# Designing a minibinder for a Nocardia carrier domain

The target was a carrier domain-containing protein from Nocardia, possibly a single domain of a larger chain. Its site was a mostly helical surface, with hydrophobic side chains bordered by polar and charged ones.

Target sequence: MRQRSSVEGRWSDPTSAAVTAIAELLGVPADQVSVTSPFNDLGLSSVQLARLTAVLEDALGVSISLTDLFDHPDIERLVEHTATR

Starting minibinder, 93 residues: SPQELLTLLDEQRRYYQFAEDVLARARGTSDILGAEVSIQMRLDFIKGFIQEVQAMPGLSDLVKQRLQELIDKHAEVTKAFDDKVATARANNQ

In silico complex, binder last:
């Protein structure tokens, strides 16, 4: 049985992994994290956005830079970008 | 945590390298003006990060020192970038 909390890392759904990581940073349920909203509209502070690169790198298993967040400014676009790597 | 904050402060310094590399590689006016918006967005983000950390209570002396180093670097890069843009605009006559 798949659940959002404990098994996402095993089969590597990168959108779900990113949503979970951002929800944890914000302290909100995952269903409140829009994958099409710009990161700037999700309520993250500048310090939290700086943390987001390391958090997403860990969750997605690929290198993520602040430049990547500027060029691919929502979860959907960022995940699409990392899928070609 | 204070250690996480020190790590984040050190990481922000790396993002000035992008602006410095663009300024060093630019071959003319259009290269500078073409990168202007992208560089300004990154500088504005780092400025917001600096302001947020400055507003935090209870910063250790080490964090304050690293923050001041970042503030000084920000002023240096911003001036260099603004000077290059001003020169590029004057030469684009």
């Amino acid at each position: 049985m798949r659940q959002r909390s404990s098994v996402e890392g095993r089969w590597s759904d990168p959108t779900s992994a990113a949503v979970t990581a951002i929800a944890e940073l914000l302290g909100v349920p995952a269903d409140q994290v829009s994958v099409t909203s710009p990161f700037n509209d999700l309520g993250l502070s500048s310090v939290q956005l700086a943390r987001l690169t390391a958090v997403l790198e860990d969750a997605l298993g690929v290198s993520i830079s602040l430049t990547d967040l500027f060029d691919h400014p929502d979860i959907e676009r960022l995940v699409e970008h990392t899928a070609t790597r | 945590s204070p250690q996480e904050l020190l790590t984040l402060l050190d990481e922000q310094r790396r993002y000035y390298q992008f602006a410095e590399d663009v300024l060093a590689r630019a071959r003319g006016t259009s290269d500078i003006l073409g990168a202007e918006v992208s560089i300004q967005m990154r500088l504005d983000f780092i400025k917001g990060f600096i302001q947020e950390v400055q507003a935090m209570p209870g910063l250790s002396d080490l964090v304050k020192q690293r923050l001041q180093e970042l503030i000084d670097k920000h002023a240096e890069v911003t001036k260099a970038f603004d000077d290059k843009v001003a020169t590029a605009r004057a030469n684009n006559q």

All structures and binding effects here were computed estimates, which experiments would need to confirm. Each mutant was made from the best design so far, called the current lead, and compared with it. Substitutions always refer to the binder.

## Contacts along the binder's first two helices

The first mutant combined E4S, Q12T and F45K. In the first helix, E4 had formed a salt bridge with target R51, and Q12 had grazed target A50 and L66. In the second, F45 had rested against target L49, A50, L66 and F70. Carrying these substitutions, the binder was impaired in predicted binding relative to the starting design and had no reliable placement. Putting a charged lysine on a hydrophobic patch may have been costly, although its effect was not isolated.

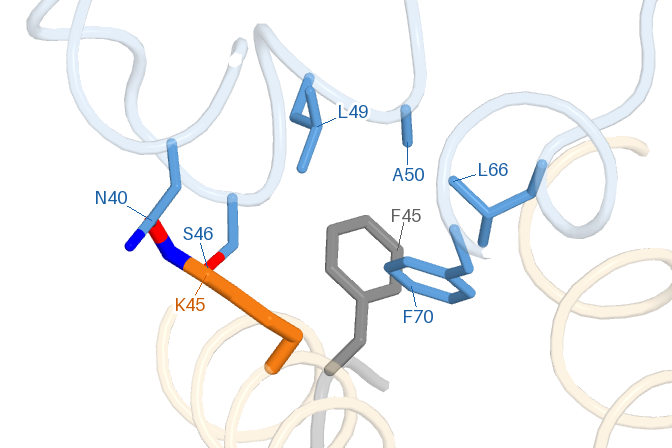
F45K near target L49, A50, L66 and F70, with the old side chain gray, the new one orange and target residues blue. Each close-up shows one of several predicted models, with close polar atoms joined by dashes; the text follows the consensus of the predictions, so the two can differ.

R42Y, G48H and E52Y all lay in the second helix. R42 had hydrogen-bonded to target T67, touched target F70 and paired with target D71, while G48 had brushed target S46. E52 had hydrogen-bonded to target S45 and the backbone of target S46 and V47. The set was predicted to be detrimental relative to the current lead, and the binding arrangement became uncertain. Tyrosine can reproduce neither charge, so lost polar contacts were a plausible cause.

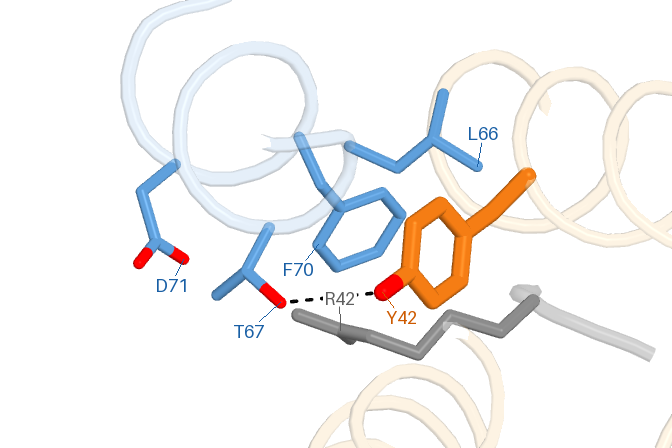
R42Y beside target L66, T67, F70 and D71.

The next mutant carried E4K, L8M and E52L. E4 and L8 had both met target R51, with L8 also reaching target A50, and E52 had engaged target S45, S46 and V47. The variant was computed to bind less strongly than the current lead, with no dependable pose. Leucine's side chain cannot form hydrogen bonds, and a lysine near target R51 might have been repelled.

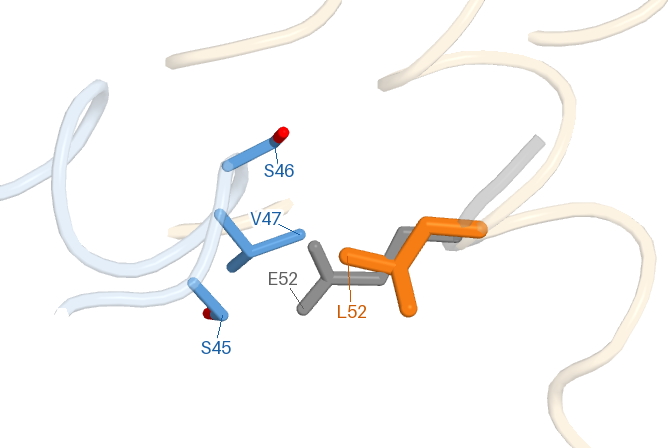
E52L near target S45, S46 and V47, with the mutant laid onto the earlier design's pose.

E4Q and R42F altered the partners of target R51 and D71, while F45Y added a hydroxyl to the ring lying against target L49, A50, L66 and F70. Predicted binding deteriorated, and the complex could not be modelled with confidence. Lost charge pairs or a poorly accommodated hydroxyl could each have contributed.

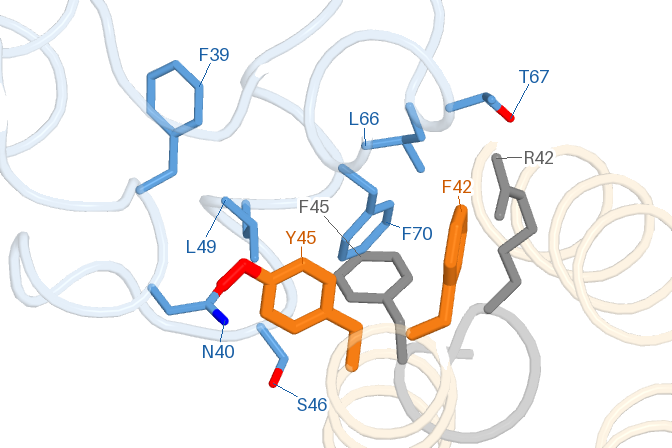
F45Y and R42F among target residues including L49, L66, T67 and F70.

## The surface around target A50, L66 and F70

L8Y, Q12E and F45I changed the leucine against target A50 and R51, the glutamine skimming target A50 and L66, and the central phenylalanine. With them, the binder was essentially unchanged in predicted binding, and the current lead was kept.

The pose shifted. Binder I45 retained the phenylalanine's partners, E12 just reached target L66, and Y8 made no lasting contact. Binder E4 lost its salt bridge, and Y15 its hydrogen bond to the target L66 backbone. New contacts from binder V37 to target P38 and P73, and from binder M41 to target F39, may have compensated.

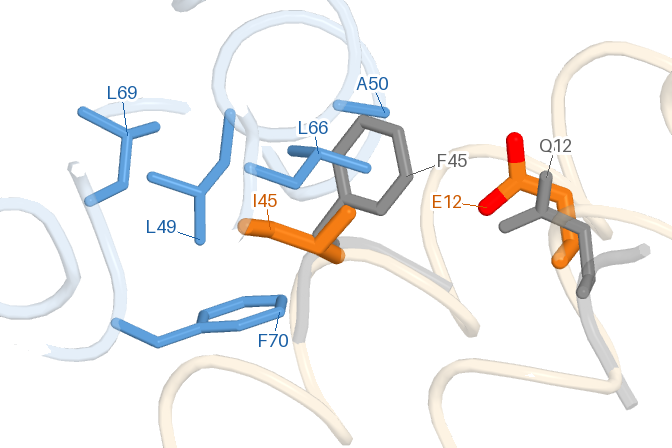
F45I and Q12E near target L49, A50, L66 and F70, with the old binder laid onto the new pose.

Another mutant joined E4S, M41W and R42L. M41 had only grazed target F70, whereas E4 and R42 had supplied salt bridges to target R51 and D71. The combination was predicted to be neutral and was not carried forward. Binder S4 had no steady partner, W41 lay against target L66 and F70, and L42 met target L66, while F45 lost touch with target F70. Added hydrophobic contact perhaps offset the missing salt bridges, neither of which appeared indispensable.

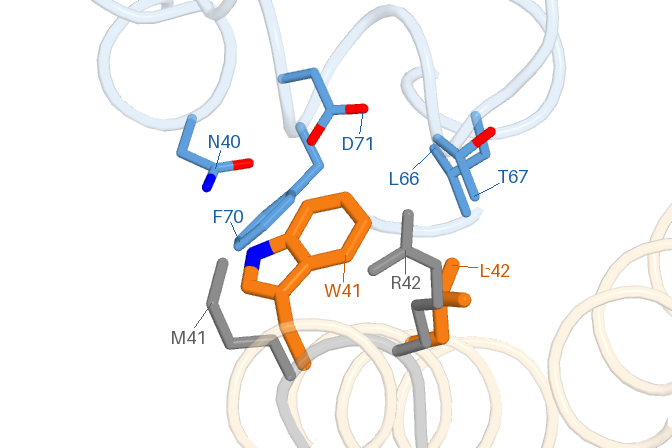
R42L and M41W beside target L66, T67, F70 and D71.

Y15A, G48E and F49W were then combined. Y15 had touched target L66 and hydrogen-bonded to its backbone, G48 had lain near target S46, and F49 had covered target S46, V47 and A50. This variant was expected to bind less strongly than the current lead, and its position was unresolved. Alanine may have left a gap, or the larger residues at binder positions 48 and 49 may have crowded the target.

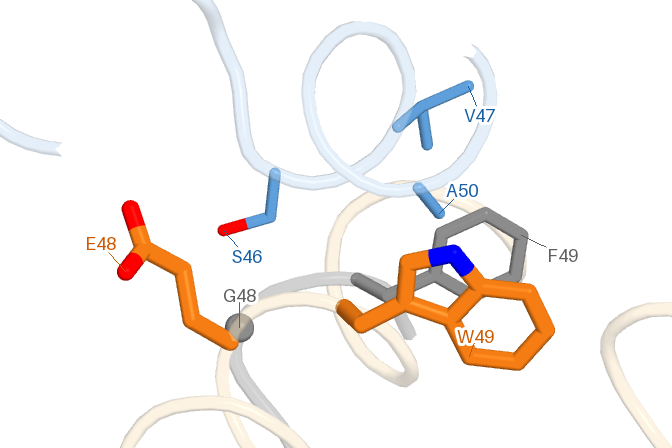
F49W and G48E near target S46, V47 and A50.

## The helix end at target S45, S46 and V47

E52K, made alone, reversed the charge of the residue bonded to target S45 and the backbone of target S46 and V47. Modelled binding deteriorated, and no convincing pose emerged. These target residues lay at the start of a helix, where exposed backbone NH groups typically favor a negatively charged acceptor. Glutamate probably served that role, which lysine, leucine and tyrosine would all fill poorly.

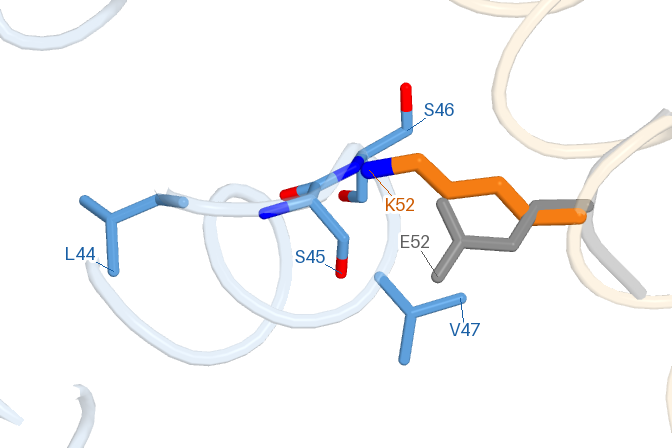
E52K near target S45, S46 and V47, with the mutant laid onto the earlier design's pose.

E52K was also combined with E4L and G48L, which replaced the partner of target R51 and the glycine beside target S46. The binder was impaired in predicted binding and lacked a trustworthy placement. Since E52K had been unfavorable by itself, the result said little about either leucine.

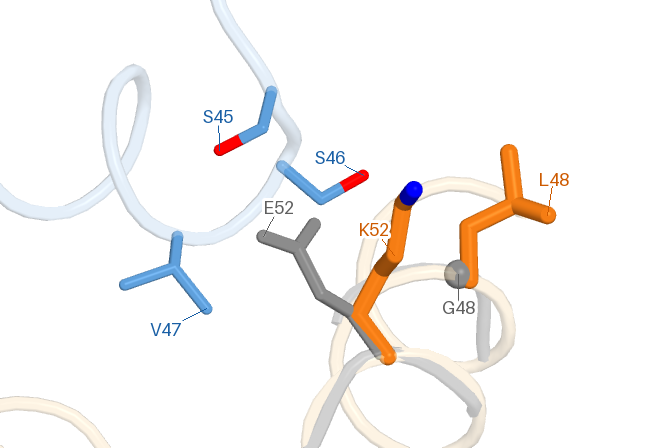
E52K and G48L near target S45, S46 and V47, with the mutant laid onto the earlier design's pose.

## The backbone and side chain of target L66

Y15F removed only the hydroxyl from the tyrosine that had touched target L66 and hydrogen-bonded to its backbone. It was predicted to be beneficial, and the mutant became the current lead.

Binder F15 contacted target L66, T67 and F70, while binder E11 now touched target L66 and hydrogen-bonded to its backbone. Binder M56 gained contact with target V47, and R42 lost contact with target F70. The less polar ring probably settled better onto the hydrophobic surface while glutamate satisfied the backbone.

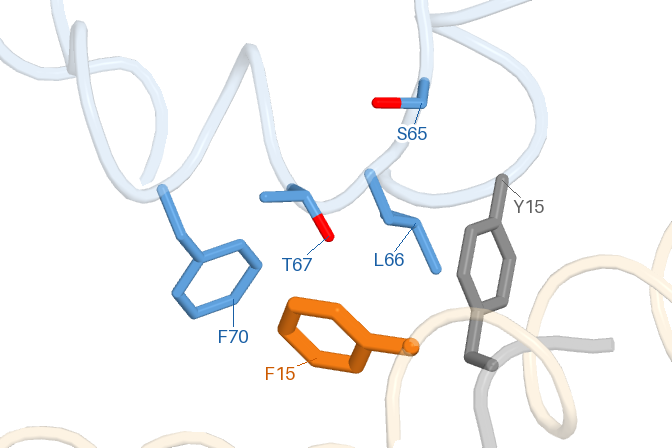
Y15F beside target S65, L66, T67 and F70.

E11L replaced that glutamate at target L66 with a hydrophobic residue. The variant was computed to bind less strongly than the current lead and was set aside. Binder L11 only brushed target T53 and L66, although R42 regained target F70. In this pose, leucine apparently offered too little to replace the hydrogen bond.

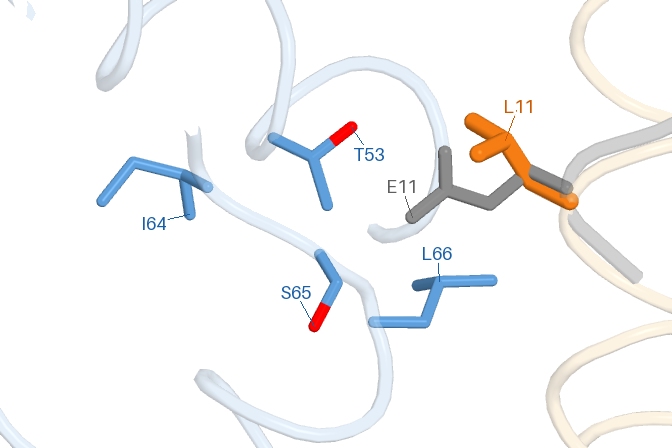
E11L near target T53, I64, S65 and L66.

## The binder's second helix and adjoining loop

F45T put a small polar residue in place of the ring that, in the current lead, spanned target S46, L49, A50, L66 and F70. Predicted binding deteriorated sharply, leaving no credible pose. This arrangement seemed to need hydrophobic bulk there, which isoleucine had preserved in an earlier mutant.

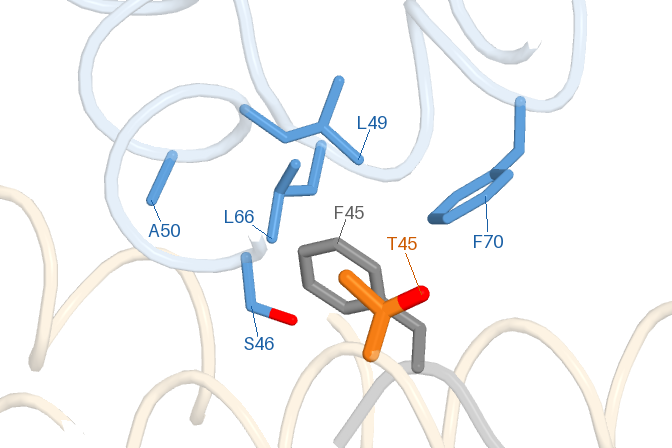
F45T facing target S46, L49, A50, L66 and F70.

F49V shortened the side chain covering target S46, V47 and A50. Carrying it, the binder was severely impaired in predicted binding and could not be placed reliably. Valine probably lacked the reach and flat surface of the phenyl ring.

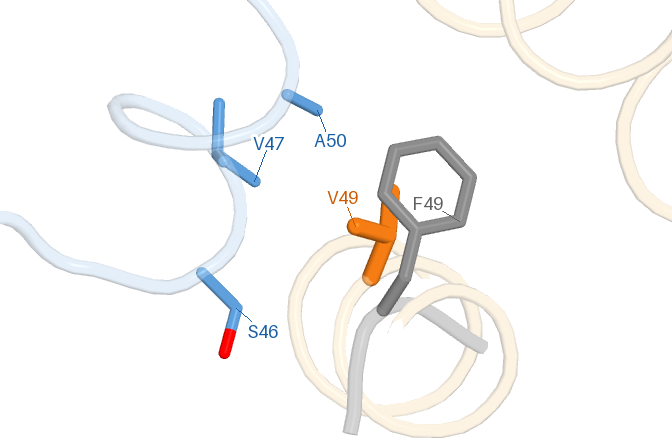
F49V facing target S46, V47 and A50.

M56Y changed a loop residue that had rested against target V47. It was likely neutral for binding, by prediction, and was not retained. Binder Y56 made only glancing contact with target V47, and binder E11 lost its backbone hydrogen bond. The contacts did not explain why that loss was tolerated.

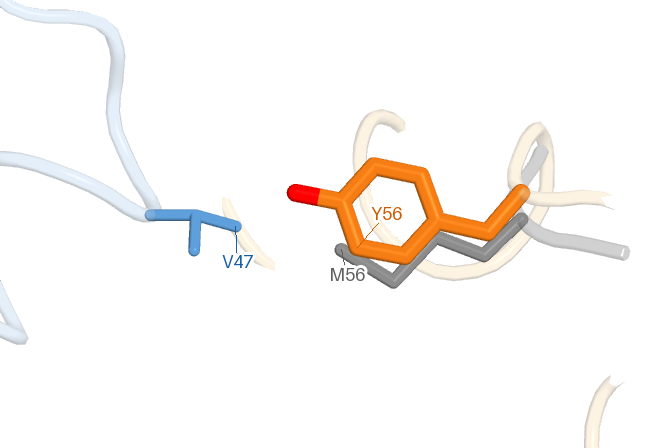
M56Y beside target V47.

## The central face and its borders

One mutant combined E11L, A35E and F45T. E11 had bonded to the target L66 backbone, A35 in the second helix had had no steady target contact, and F45 had covered the hydrophobic patch from target L49 to F70. The variant was predicted to bind far more strongly than the current lead and took its place.

The binder adopted a different pose. Its L11 now lay against target A50 and R51, and T45 touched target F70 and made a backbone hydrogen bond with target S46. Binder R14 gained a hydrogen bond to target T53, contact with target A54 and a salt bridge with target E57. Binder E4 let go of target R51, binder L8 left target A50, and E35 made no steady contact.

E11L and F45T had each been unfavorable alone, so the gain probably depended on the new arrangement as a whole. A35E was never tested separately, and its part remained unknown.

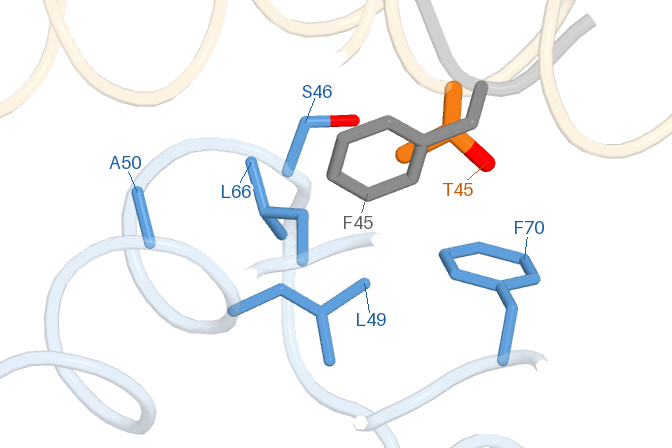
F45T near target S46, L49, A50, L66 and F70.

L11I, D21S and F49W were made on this new lead. L11 had met target A50 and R51, D21 had hydrogen-bonded to target T67, and F49 had covered target S46 and V47. Predicted binding deteriorated greatly, and the pose became uncertain. Altered branching, a shorter polar side chain or an oversized ring might have been responsible.

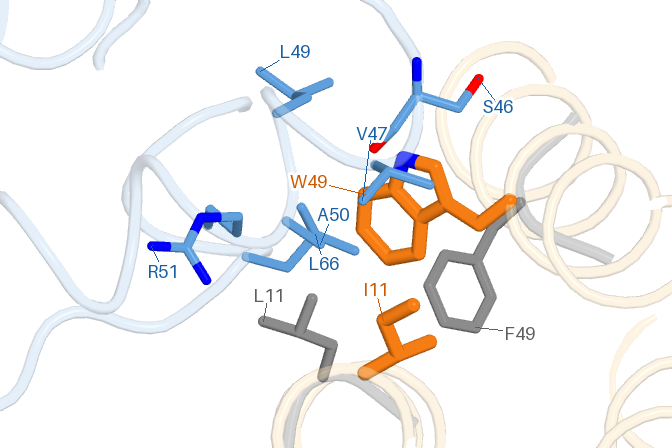
F49W and L11I near target S46, V47, A50 and R51.

M56I replaced the loop methionine, which by then only skimmed target V47. The binder was about unchanged in predicted binding, so the current lead stood. Binder I56 had no persistent contact, suggesting that this position contributed little.

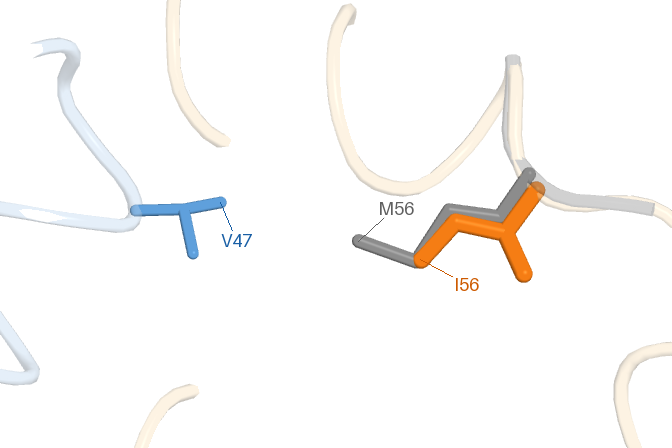
M56I near target V47.

R14Y, F15I and F49Y were introduced together. R14 had engaged target T53, A54, E57 and the I64 backbone. F15 now lay against target S46, A50 and L66, and F49 against target S46 and V47. The set was predicted to be strongly detrimental, with no well-defined complex. Losing arginine's polar network was a plausible cause, but either phenylalanine substitution could also have mattered.

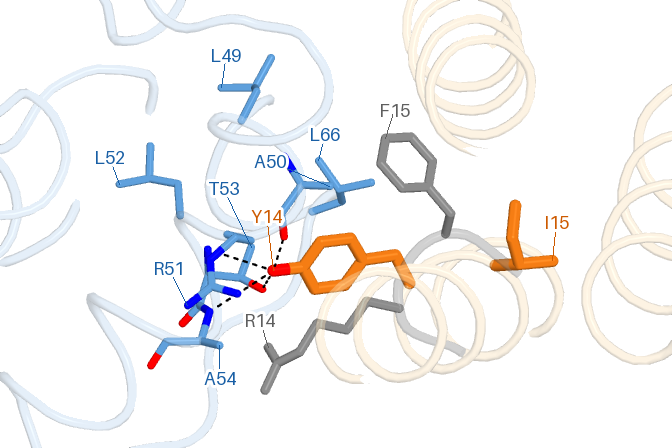
R14Y and F15I near target A50, T53, A54 and L66.

L11M exchanged the leucine against target A50 and R51 for a more flexible hydrophobic residue. The variant was expected to bind about as strongly as the current lead and was not adopted. Binder M11 kept both contacts and reached target V47, while binder M41 gained target F70. Either side chain apparently covered this surface adequately.

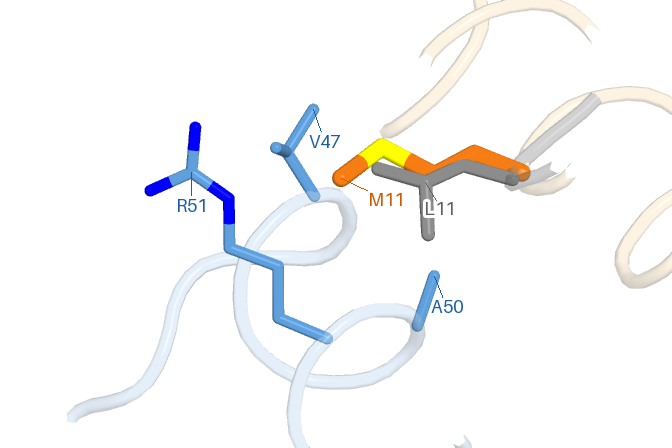
L11M beside target V47, A50 and R51.

## What this target wants from a binder

The best design carried E11L, Y15F, A35E and F45T. It had a confidently modelled interface and was predicted to bind far better than the starting design.

Final sequence: SPQELLTLLDLQRRFYQFAEDVLARARGTSDILGEEVSIQMRLDTIKGFIQEVQAMPGLSDLVKQRLQELIDKHAEVTKAFDDKVATARANNQ

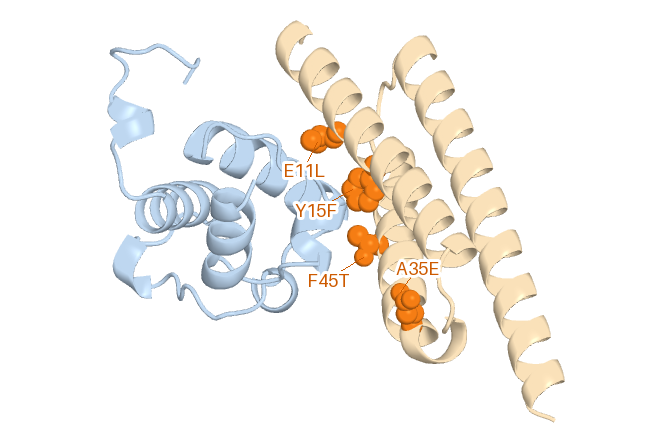
The final complex, with the target pale blue, the binder pale orange and side chains that differ from the start as orange spheres.

The predictions favored a hydrophobic center, with binder F15 against target A50 and L66, F18 against target L66 and F70, and F49 over target S46 and V47. Leucine or methionine at binder position 11 suited target A50 and R51 in the final pose.

Around that center, they favored matched polar groups. Binder E52 engaged the helix start at target S45 to V47, R14 paired with target E57, D21 bonded to target T67, and R25 and R42 paired with target D71. Of these positions, only 52 was changed in isolation, and neither F18 nor R25 was varied. Binder position 56 was tolerant.

The predictions argued against removing the negative charge at binder position 52 or replacing F49, whose substitutes all appeared in poorer mutants, though only valine was tested alone. They also argued against moving substitutions between poses: L11 and T45 were favored only together and alongside E35, whereas the earlier arrangement preferred glutamate at position 11 and a large hydrophobic side chain at position 45.